Scientist: The target is an Actinomycetes carrier domain-containing protein: MSENDRVLVDALTDLVRRTAYQICGEQPGVPQPEQLSDLDSFSVVQVLLELEKSTELMLLEELGSFRGSTFEELAENIVEIARDRNATPELAGRVRDLASSDQAPSA

The starting nanobody, numbered sequentially, is: QVQLVESGGGLVQAGGSLRLSCAASGFTGGISVMYWYRQAPGKEREWVAAISTRTGATEYADSVKGRFTISRDNAKNTVYLQMNSLKPEDTAVYYCYVFFDGNYWGQGTQVTVSA

Here is the predicted structure of the unmutated complex.
């Protein structure tokens, strides 16, 4: 495994967590999750759909058997899907491009 | 309150060195990756380097490999960018960035490399 994959997994972990926070934050009375398994099944589907947009991977299709409980475990599986398609450089670029989309709260 | 504060920018002659710092504060929980981006006048912001705060793994844009080194001090939630062999094309505002529950940018620090 290349050094790029280690940074990529960690970056995807942050993306997964942020996405889970966003999905749960849109729901009245739903607390901020500490891990993926804190989400109900509807919220997990919404997280995966949002991640499909960000990663351009078919996550609902590919992750049907996923049983992990943590944001990192999901990130690891997403990177494995990209690796199986020889697409980790493209995935890394897309994750970095999210920063360039200028959703940043400016100083 | 969440903050990223860069420092260490300045004017330097080509071939010189600068060291940038980015101090992070107010984050409640682990930041997994910290990034440096830069933006030259009239250009889009571009990624420069990243470091995993969990493992220390690093990644660099091709344009800076071998010249720039990113490093960290987790006890201070601070990352550094050591910039050696600077070129005029490295002239830009350098931004620290974290991708947490939203996008967090520092105010930027100007680096100017004269020919």
């Amino acid at each position: 495994m290349s050094e790029n994959d280690r940074v990529l997994v960690d970056a995807l972990t942050d993306l997964v967590r942020r996405t889970a926070y966003q999905i749960c934050g849109e729901q009245p009375g739903v607390p901020q999750p500490e891990q993926l398994s804190d989400l109900d099944s509807f919220s997990v589907v919404q997280v995966l759909l949002e991640l499909e947009k960000s990663t351009e991977l078919m996550l609902l299709e590919e992750l049907g058997s996923f049983r992990g409980s943590t944001f990192e475990e999901l990130a690891e599986n997403i990177v494995e899907i990209a690796r199986d398609r020889n697409a980790t450089p493209e995935l890394a670029g897309r994750v970095r491009d999210l920063a360039s989309s200028d959703q940043a709260p400016s100083a | 309150q969440v903050q990223l504060v860069e420092s260490g920018g300045g004017l330097v002659q080509a071939g010189g060195s600068l060291r940038l710092s980015c101090a992070a504060s107010g984050f409640t929980g682990g930041i997994s990756v910290m990034y440096w981006y830069r933006q030259a006048p009239g250009k889009e912001r571009e990624w420069v380097a990243a470091i995993s705060t969990r493992t220390g793994a690093t990644e660099y844009a091709d344009s800076v490999k071998g010249r720039f080194t990113i490093s960290r001090d987790n006890a201070k939630n601070t990352v550094y960018l050591q910039m050696n062999s600077l070129k005029p094309e490295d002239t830009a505002v350098y931004y620290c960035y974290v991708f947490f529950d939203g996008n967090y940018w520092g105010q930027g620090t100007q680096v100017t490399v004269s020919a």

Colleague: Every structure and binding effect here is computed, not measured.

Scientist: The first design puts isoleucine in place of both Ser32 and Val33 in CDR1, and phenylalanine in place of Glu59 in CDR2. Ser32 hydrogen-bonds to target Asp14, Val33 contacts target Asp10 and Ala11, and Glu59 salt-bridges to target Arg96. What would you expect for binding?

Colleague: Probably much weaker binding, with no reliable placement on the target. Lost polar contacts or added bulk could be responsible.

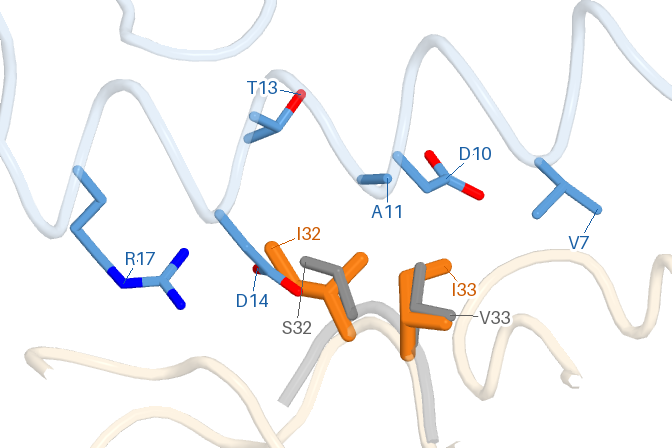
Isoleucines at 32 and 33, overlaid on the earlier pose near target Asp10 and Asp14, with old side chains gray, new ones orange and target residues blue. These views use one predicted model apiece and draw its polar contacts as dashes; a bond that most other predictions lack is treated as absent in the text.

Scientist: In CDR3, Phe100 grazes target Arg17 and Arg18. True or false: valine in its place strengthens binding.

Colleague: False; predicted binding is essentially unchanged. Valine brushes only target Arg18, so the ring apparently adds little.

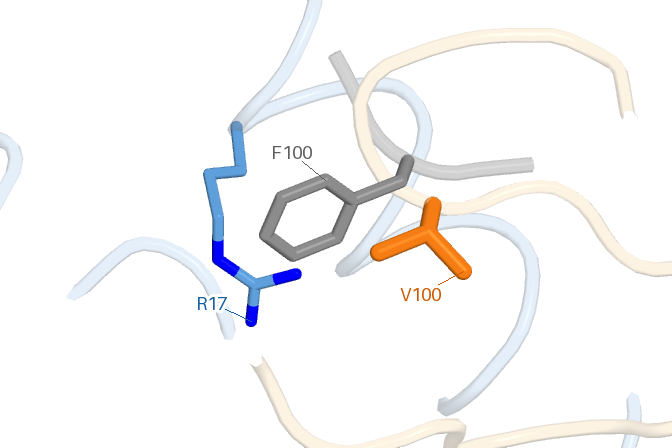
Valine in place of Phe100, with target Arg17.

Scientist: Gly30 in CDR1 lightly touches target Arg17. Which way does proline in its place shift affinity?

Colleague: Upward; affinity likely rises. Proline rests against target Arg17 and makes a backbone hydrogen bond to it, perhaps because the loop is less flexible than with glycine. This becomes the baseline.

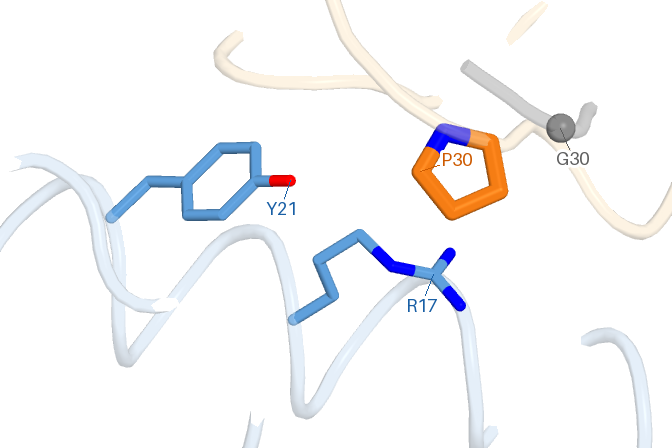
Proline in place of Gly30, with target Arg17 and Tyr21.

Scientist: Tell me what alanine in place of Thr58 and aspartate in place of Glu59 do to affinity. Thr58 skims target Val7, and Glu59 now leans on it.

Colleague: They leave predicted affinity about the same. Ala58 brushes target Glu3, Asn4 and Val7, while the shorter acid preserves the Val7 contact. The baseline stays.

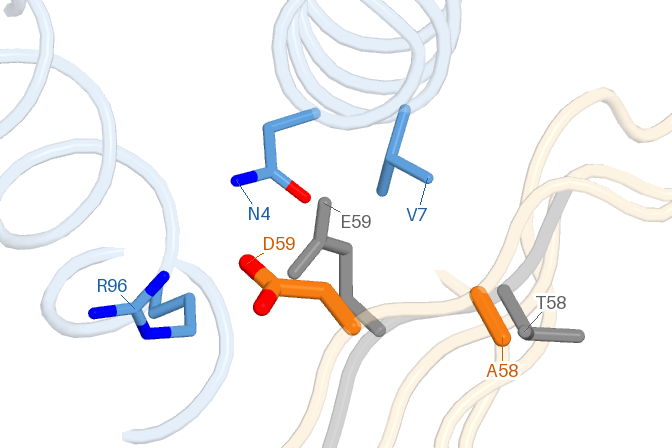
Ala58 and Asp59, with target Asn4, Val7 and Arg96.

Scientist: What would you expect from isoleucine in place of Phe99 and asparagine in place of Gly102? In CDR3, Phe99 lies against target Asp14, Leu15 and Arg18, while Gly102 grazes Arg18.

Colleague: Probably much stronger binding, and both carry forward. Ile99 keeps target Asp14 and Arg18, and Asn102 brushes target Arg18 and Gln22. An aliphatic side chain may fit this helix better than a ring, but neither substitution can be credited separately.

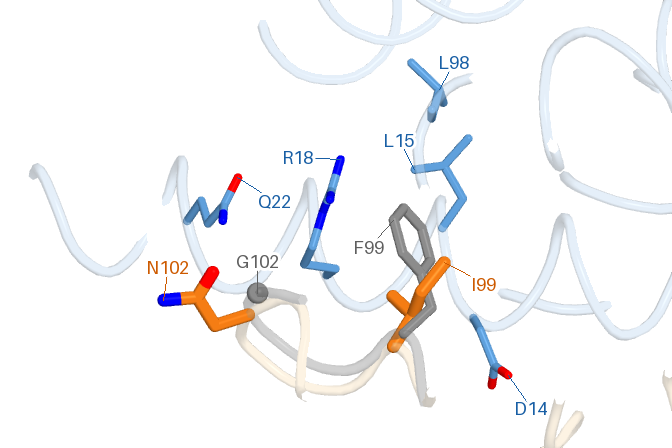
Ile99 and Asn102, with target Asp14, Leu15, Arg18 and Gln22.

Scientist: Val33 contacts target Asp10 and Ala11, with a backbone hydrogen bond to Asp14; Glu59 touches target Val7. True or false: aspartate in place of each strengthens binding.

Colleague: False; predicted binding gets far weaker, and no convincing complex emerges. Asp59 was tolerated earlier, so suspicion falls on Asp33, which would bring negative charge close to the target's Asp10 and Asp14.

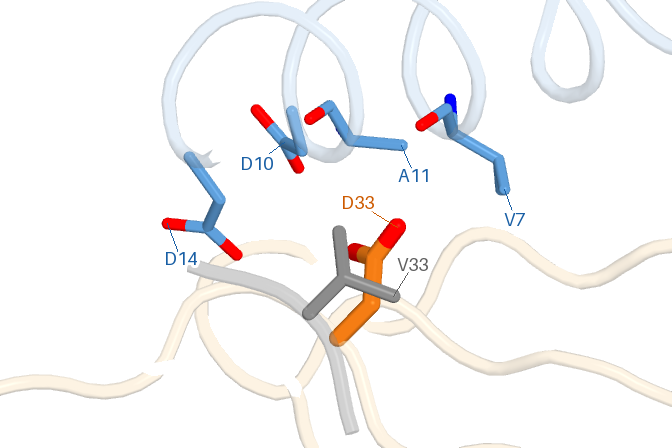
Aspartate in place of Val33, with target Asp10, Ala11 and Asp14.

Scientist: Next come methionine in place of that same Val33, leucine in place of Arg54 and arginine in place of Tyr97. CDR2's Arg54 salt-bridges to target Asp10 and Glu72, and CDR3's Tyr97 covers target Ala99. Which way does affinity go?

Colleague: Downward; it likely drops sharply. Met33 keeps valine's contacts and adds target Val7, but Leu54 finds no steady partner. Arg97 still reaches target Ala99, though it sits near the target's positive Arg18, and framework Tyr37 and Trp105 lose their Ala99 contacts. Repulsion and disturbed packing may both contribute.

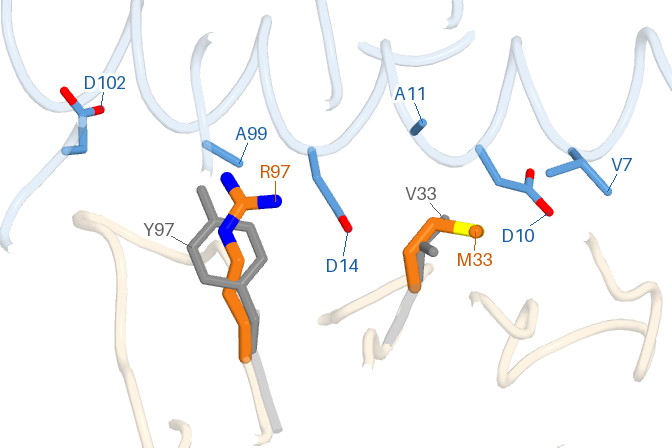
Met33 and Arg97, with target Val7, Asp10, Ala99 and Asp102.

Scientist: Tell me what asparagine in place of Arg54 and valine in place of Phe100 do. Arg54 has those salt bridges, and Phe100 now rests on target Tyr21.

Colleague: They leave predicted affinity roughly unchanged, so neither is kept. Asn54 only skims target Asp10, and Val100 skims target Arg18 and Tyr21. The salt bridges appear dispensable, so their loss alone probably doesn't explain the previous design.

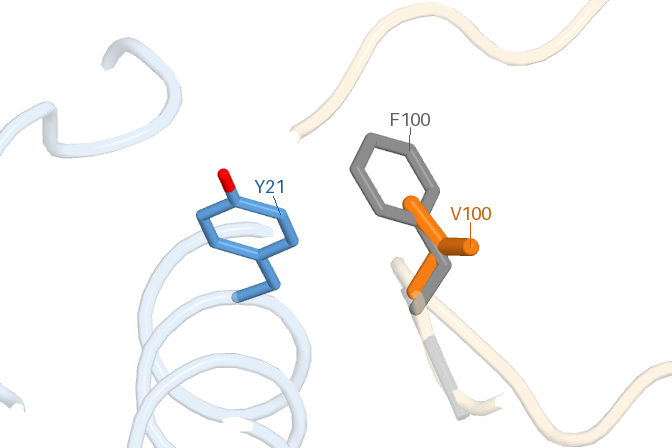
Valine in place of Phe100, with target Tyr21.

Scientist: What about valine in place of Ile31, leucine in place of Phe100 and methionine in place of Asn103? Ile31 grazes target Asp14 and Arg17, Phe100 meets target Tyr21, and Asn103 hydrogen-bonds to target Arg18 and Asp102.

Colleague: They probably strengthen binding, and all enter the baseline. Val31 and Leu100 make only light contact, while Met103 lies along target Arg18 and Asp102. Packing may serve as well as hydrogen bonding there, though the source of the gain is unresolved.

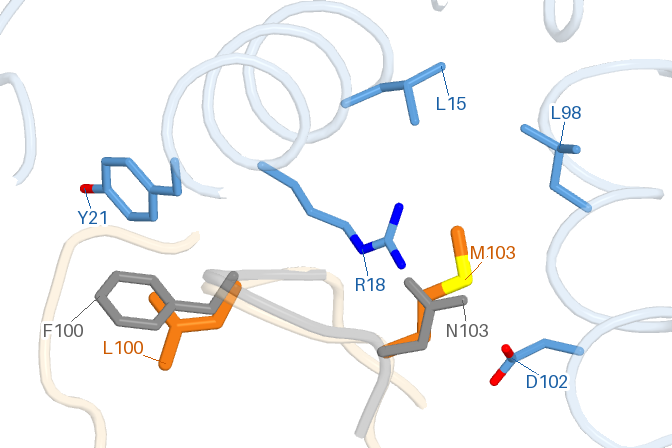
Met103 and Leu100, with target Arg18, Tyr21 and Asp102.

Scientist: Take leucine in place of Tyr35, glutamate in place of Arg54 and tyrosine in place of Thr58. Tyr35 grazes target Ala11, Arg54 pairs with target Asp10 and Glu72, and Thr58 grazes target Val7. True or false: binding strengthens.

Colleague: False; predicted binding gets far weaker, and the nanobody docks differently. Leu35 brushes target Val45, Leu49 and Leu60, Tyr58 brushes target Phe42, and Glu54 has no stable contact. An acid facing the target's acids may disfavor the original site.

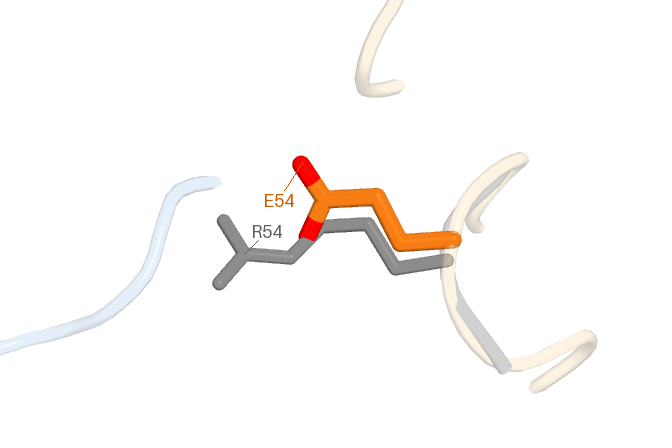
Glutamate in place of Arg54, with the old binder overlaid on the new pose and no target residue close enough to draw.

Scientist: Ser52 in CDR2 hydrogen-bonds to target Asp10. Predict how threonine in its place shifts affinity.

Colleague: Upward; affinity likely rises, giving a new baseline. Thr52 trades that bond for packing against target Arg6, Val7 and Asp10, its extra methyl plausibly filling a small gap. Arg54 loses its bridge to target Asp10, while Trp105 gains a hydrogen bond to target Asp102.

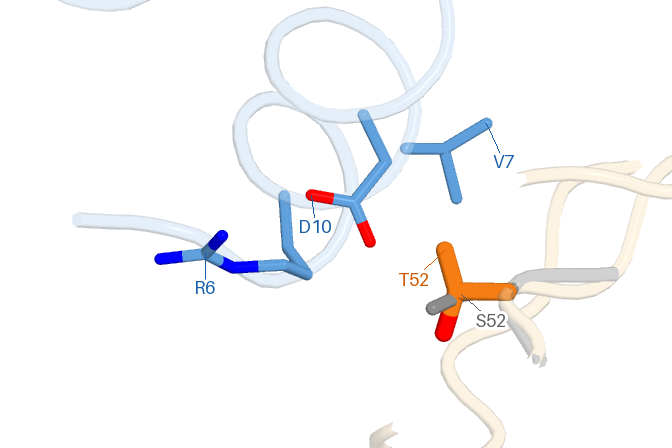
Threonine in place of Ser52, with target Arg6, Val7 and Asp10.

Scientist: Tell me what tryptophan in place of both Val33 and Ile99 does, with tyrosine in place of Thr52. Together the current residues cover the target's helical face from Arg6 to Arg18.

Colleague: That lowers predicted affinity greatly, leaving no dependable binding orientation. These positions already sit against the target, so large rings probably crowd it, though no single one can be blamed.

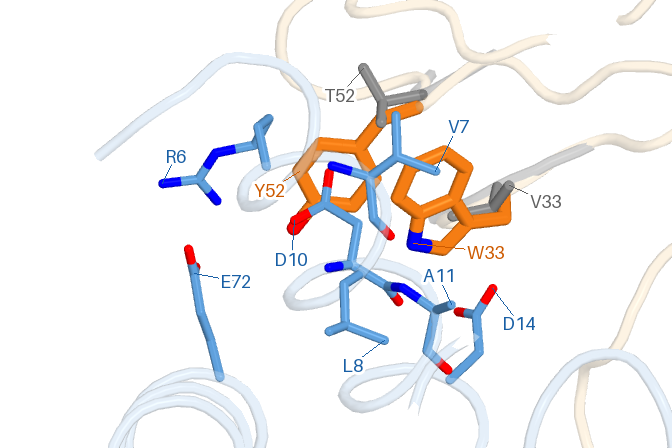
Trp33 and Tyr52, overlaid on the earlier pose near target Val7, Asp10 and Ala11.

Scientist: Met103 currently touches target Asp102. What would you expect from aspartate in its place?

Colleague: Probably little change, so methionine stays. Asp103 gains a salt bridge to target Arg18 but sits near the target's Asp102, and attraction and repulsion may cancel.

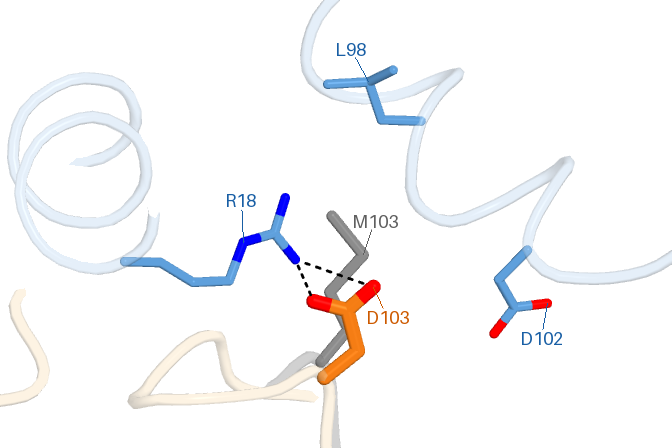
Aspartate in place of Met103, with target Arg18 and Asp102.

Scientist: Pro30 engages target Arg17, and Ile99 contacts target Asp14 and Arg18. True or false: alanine in place of Pro30 with leucine in place of Ile99 strengthens binding.

Colleague: False; predicted binding is essentially unchanged, and the baseline holds. Ala30 retains the backbone hydrogen bond without the packing, Leu99 adds target Leu15, and Met103 picks up target Ala99. Proline's ring seems unnecessary, unless those added contacts compensate.

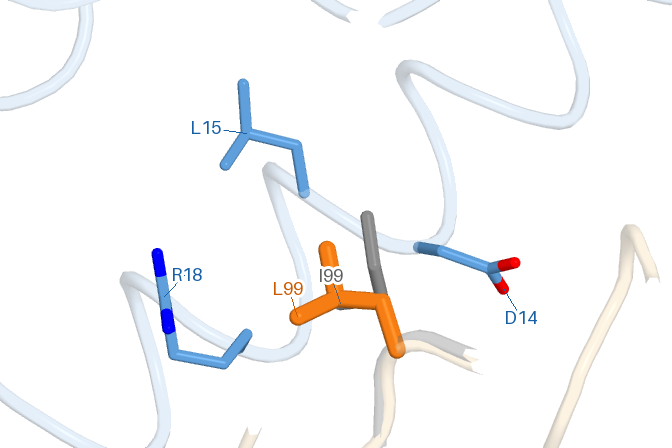
Leucine in place of Ile99, with target Asp14, Leu15 and Arg18.

Scientist: Consider serine in place of Thr55, isoleucine in place of Glu59 and phenylalanine in place of Tyr97. Thr55 skims target Arg6, Glu59 touches target Val7 and again salt-bridges to Arg96, and Tyr97 covers target Ala99. Which way does affinity shift?

Colleague: Downward; it likely drops. Ser55 and Phe97 keep their contacts, Ile59 meets target Asn4 and Val7, and Ala57 gains target Glu3. Losing the acid near target Arg96 is a plausible cause, but the other substitutions may matter.

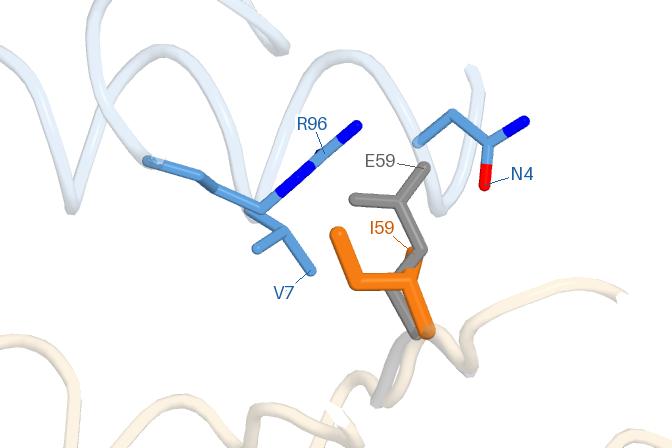
Isoleucine in place of Glu59, with target Asn4, Val7 and Arg96.

Scientist: Tyr35 in CDR1 just reaches target Ala11. Tell me what tryptophan in its place does.

Colleague: It leaves predicted affinity about the same and isn't kept. Trp35 presses on target Ala11 and Arg96, and the binder's Asp101 gains target Tyr21. There seems to be room, but the contacts don't explain the lack of benefit.

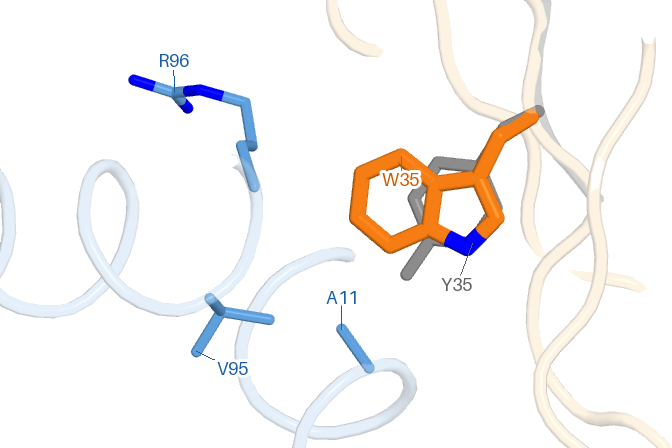
Tryptophan in place of Tyr35, with target Ala11, Val95 and Arg96.

Scientist: What would you expect from aspartate in place of Thr58 and glutamate in place of Asn102? They graze target Val7 and Arg18, respectively.

Colleague: Probably no real change. Both contacts remain slight, and Trp105 loses its hydrogen bond to target Asp102. Neither acid forms a salt bridge, which may be why the charge adds nothing.

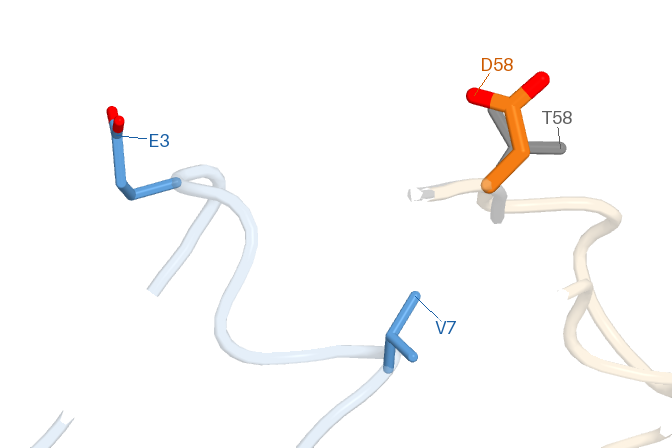
Aspartate in place of Thr58, with target Glu3 and Val7.

Scientist: Which design is best overall?

Colleague: The baseline carrying Pro30, Val31, Thr52, Ile99, Leu100, Asn102 and Met103, predicted to bind far better than the start: QVQLVESGGGLVQAGGSLRLSCAASGFTGPVSVMYWYRQAPGKEREWVAAITTRTGATEYADSVKGRFTISRDNAKNTVYLQMNSLKPEDTAVYYCYVILDNMYWGQGTQVTVSA

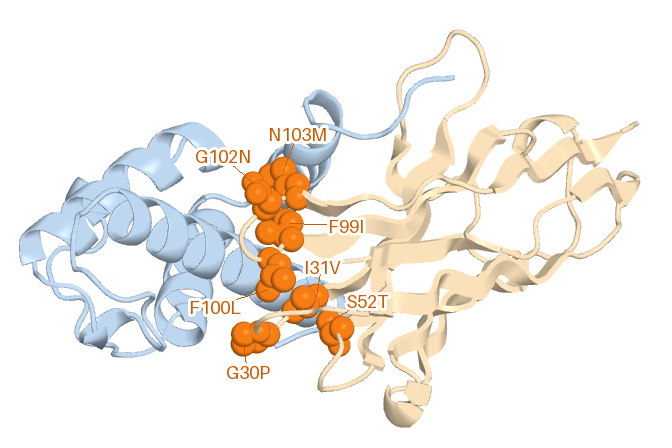
The final complex, with the target pale blue, the binder pale orange and side chains differing from the start as orange spheres.

Scientist: What does this target want from a binder?

Colleague: The predictions favor compact side chains along its helix from Arg6 to Arg18. Thr52 covers target Arg6, Val7 and Asp10, Ser32 and Val33 hydrogen-bond to target Asp14, Pro30 holds target Arg17, and isoleucine or leucine at 99 meets target Asp14 and Arg18.

Around target Arg96 and Ala99, they favor keeping the aromatic Tyr37, Trp47, Tyr97 and Trp105, with framework Arg45 bonding to the target's backbone and an acid at 59. Binder positions 100, 102 and 103 look more permissive.

Avoid combining large rings at 33, 52 and 99, and be wary of acids at 33 or 54 and arginine at 97, where like charges wait on the target. Those warnings come from combined substitutions, and every design replacing Val33 is predicted to bind far worse.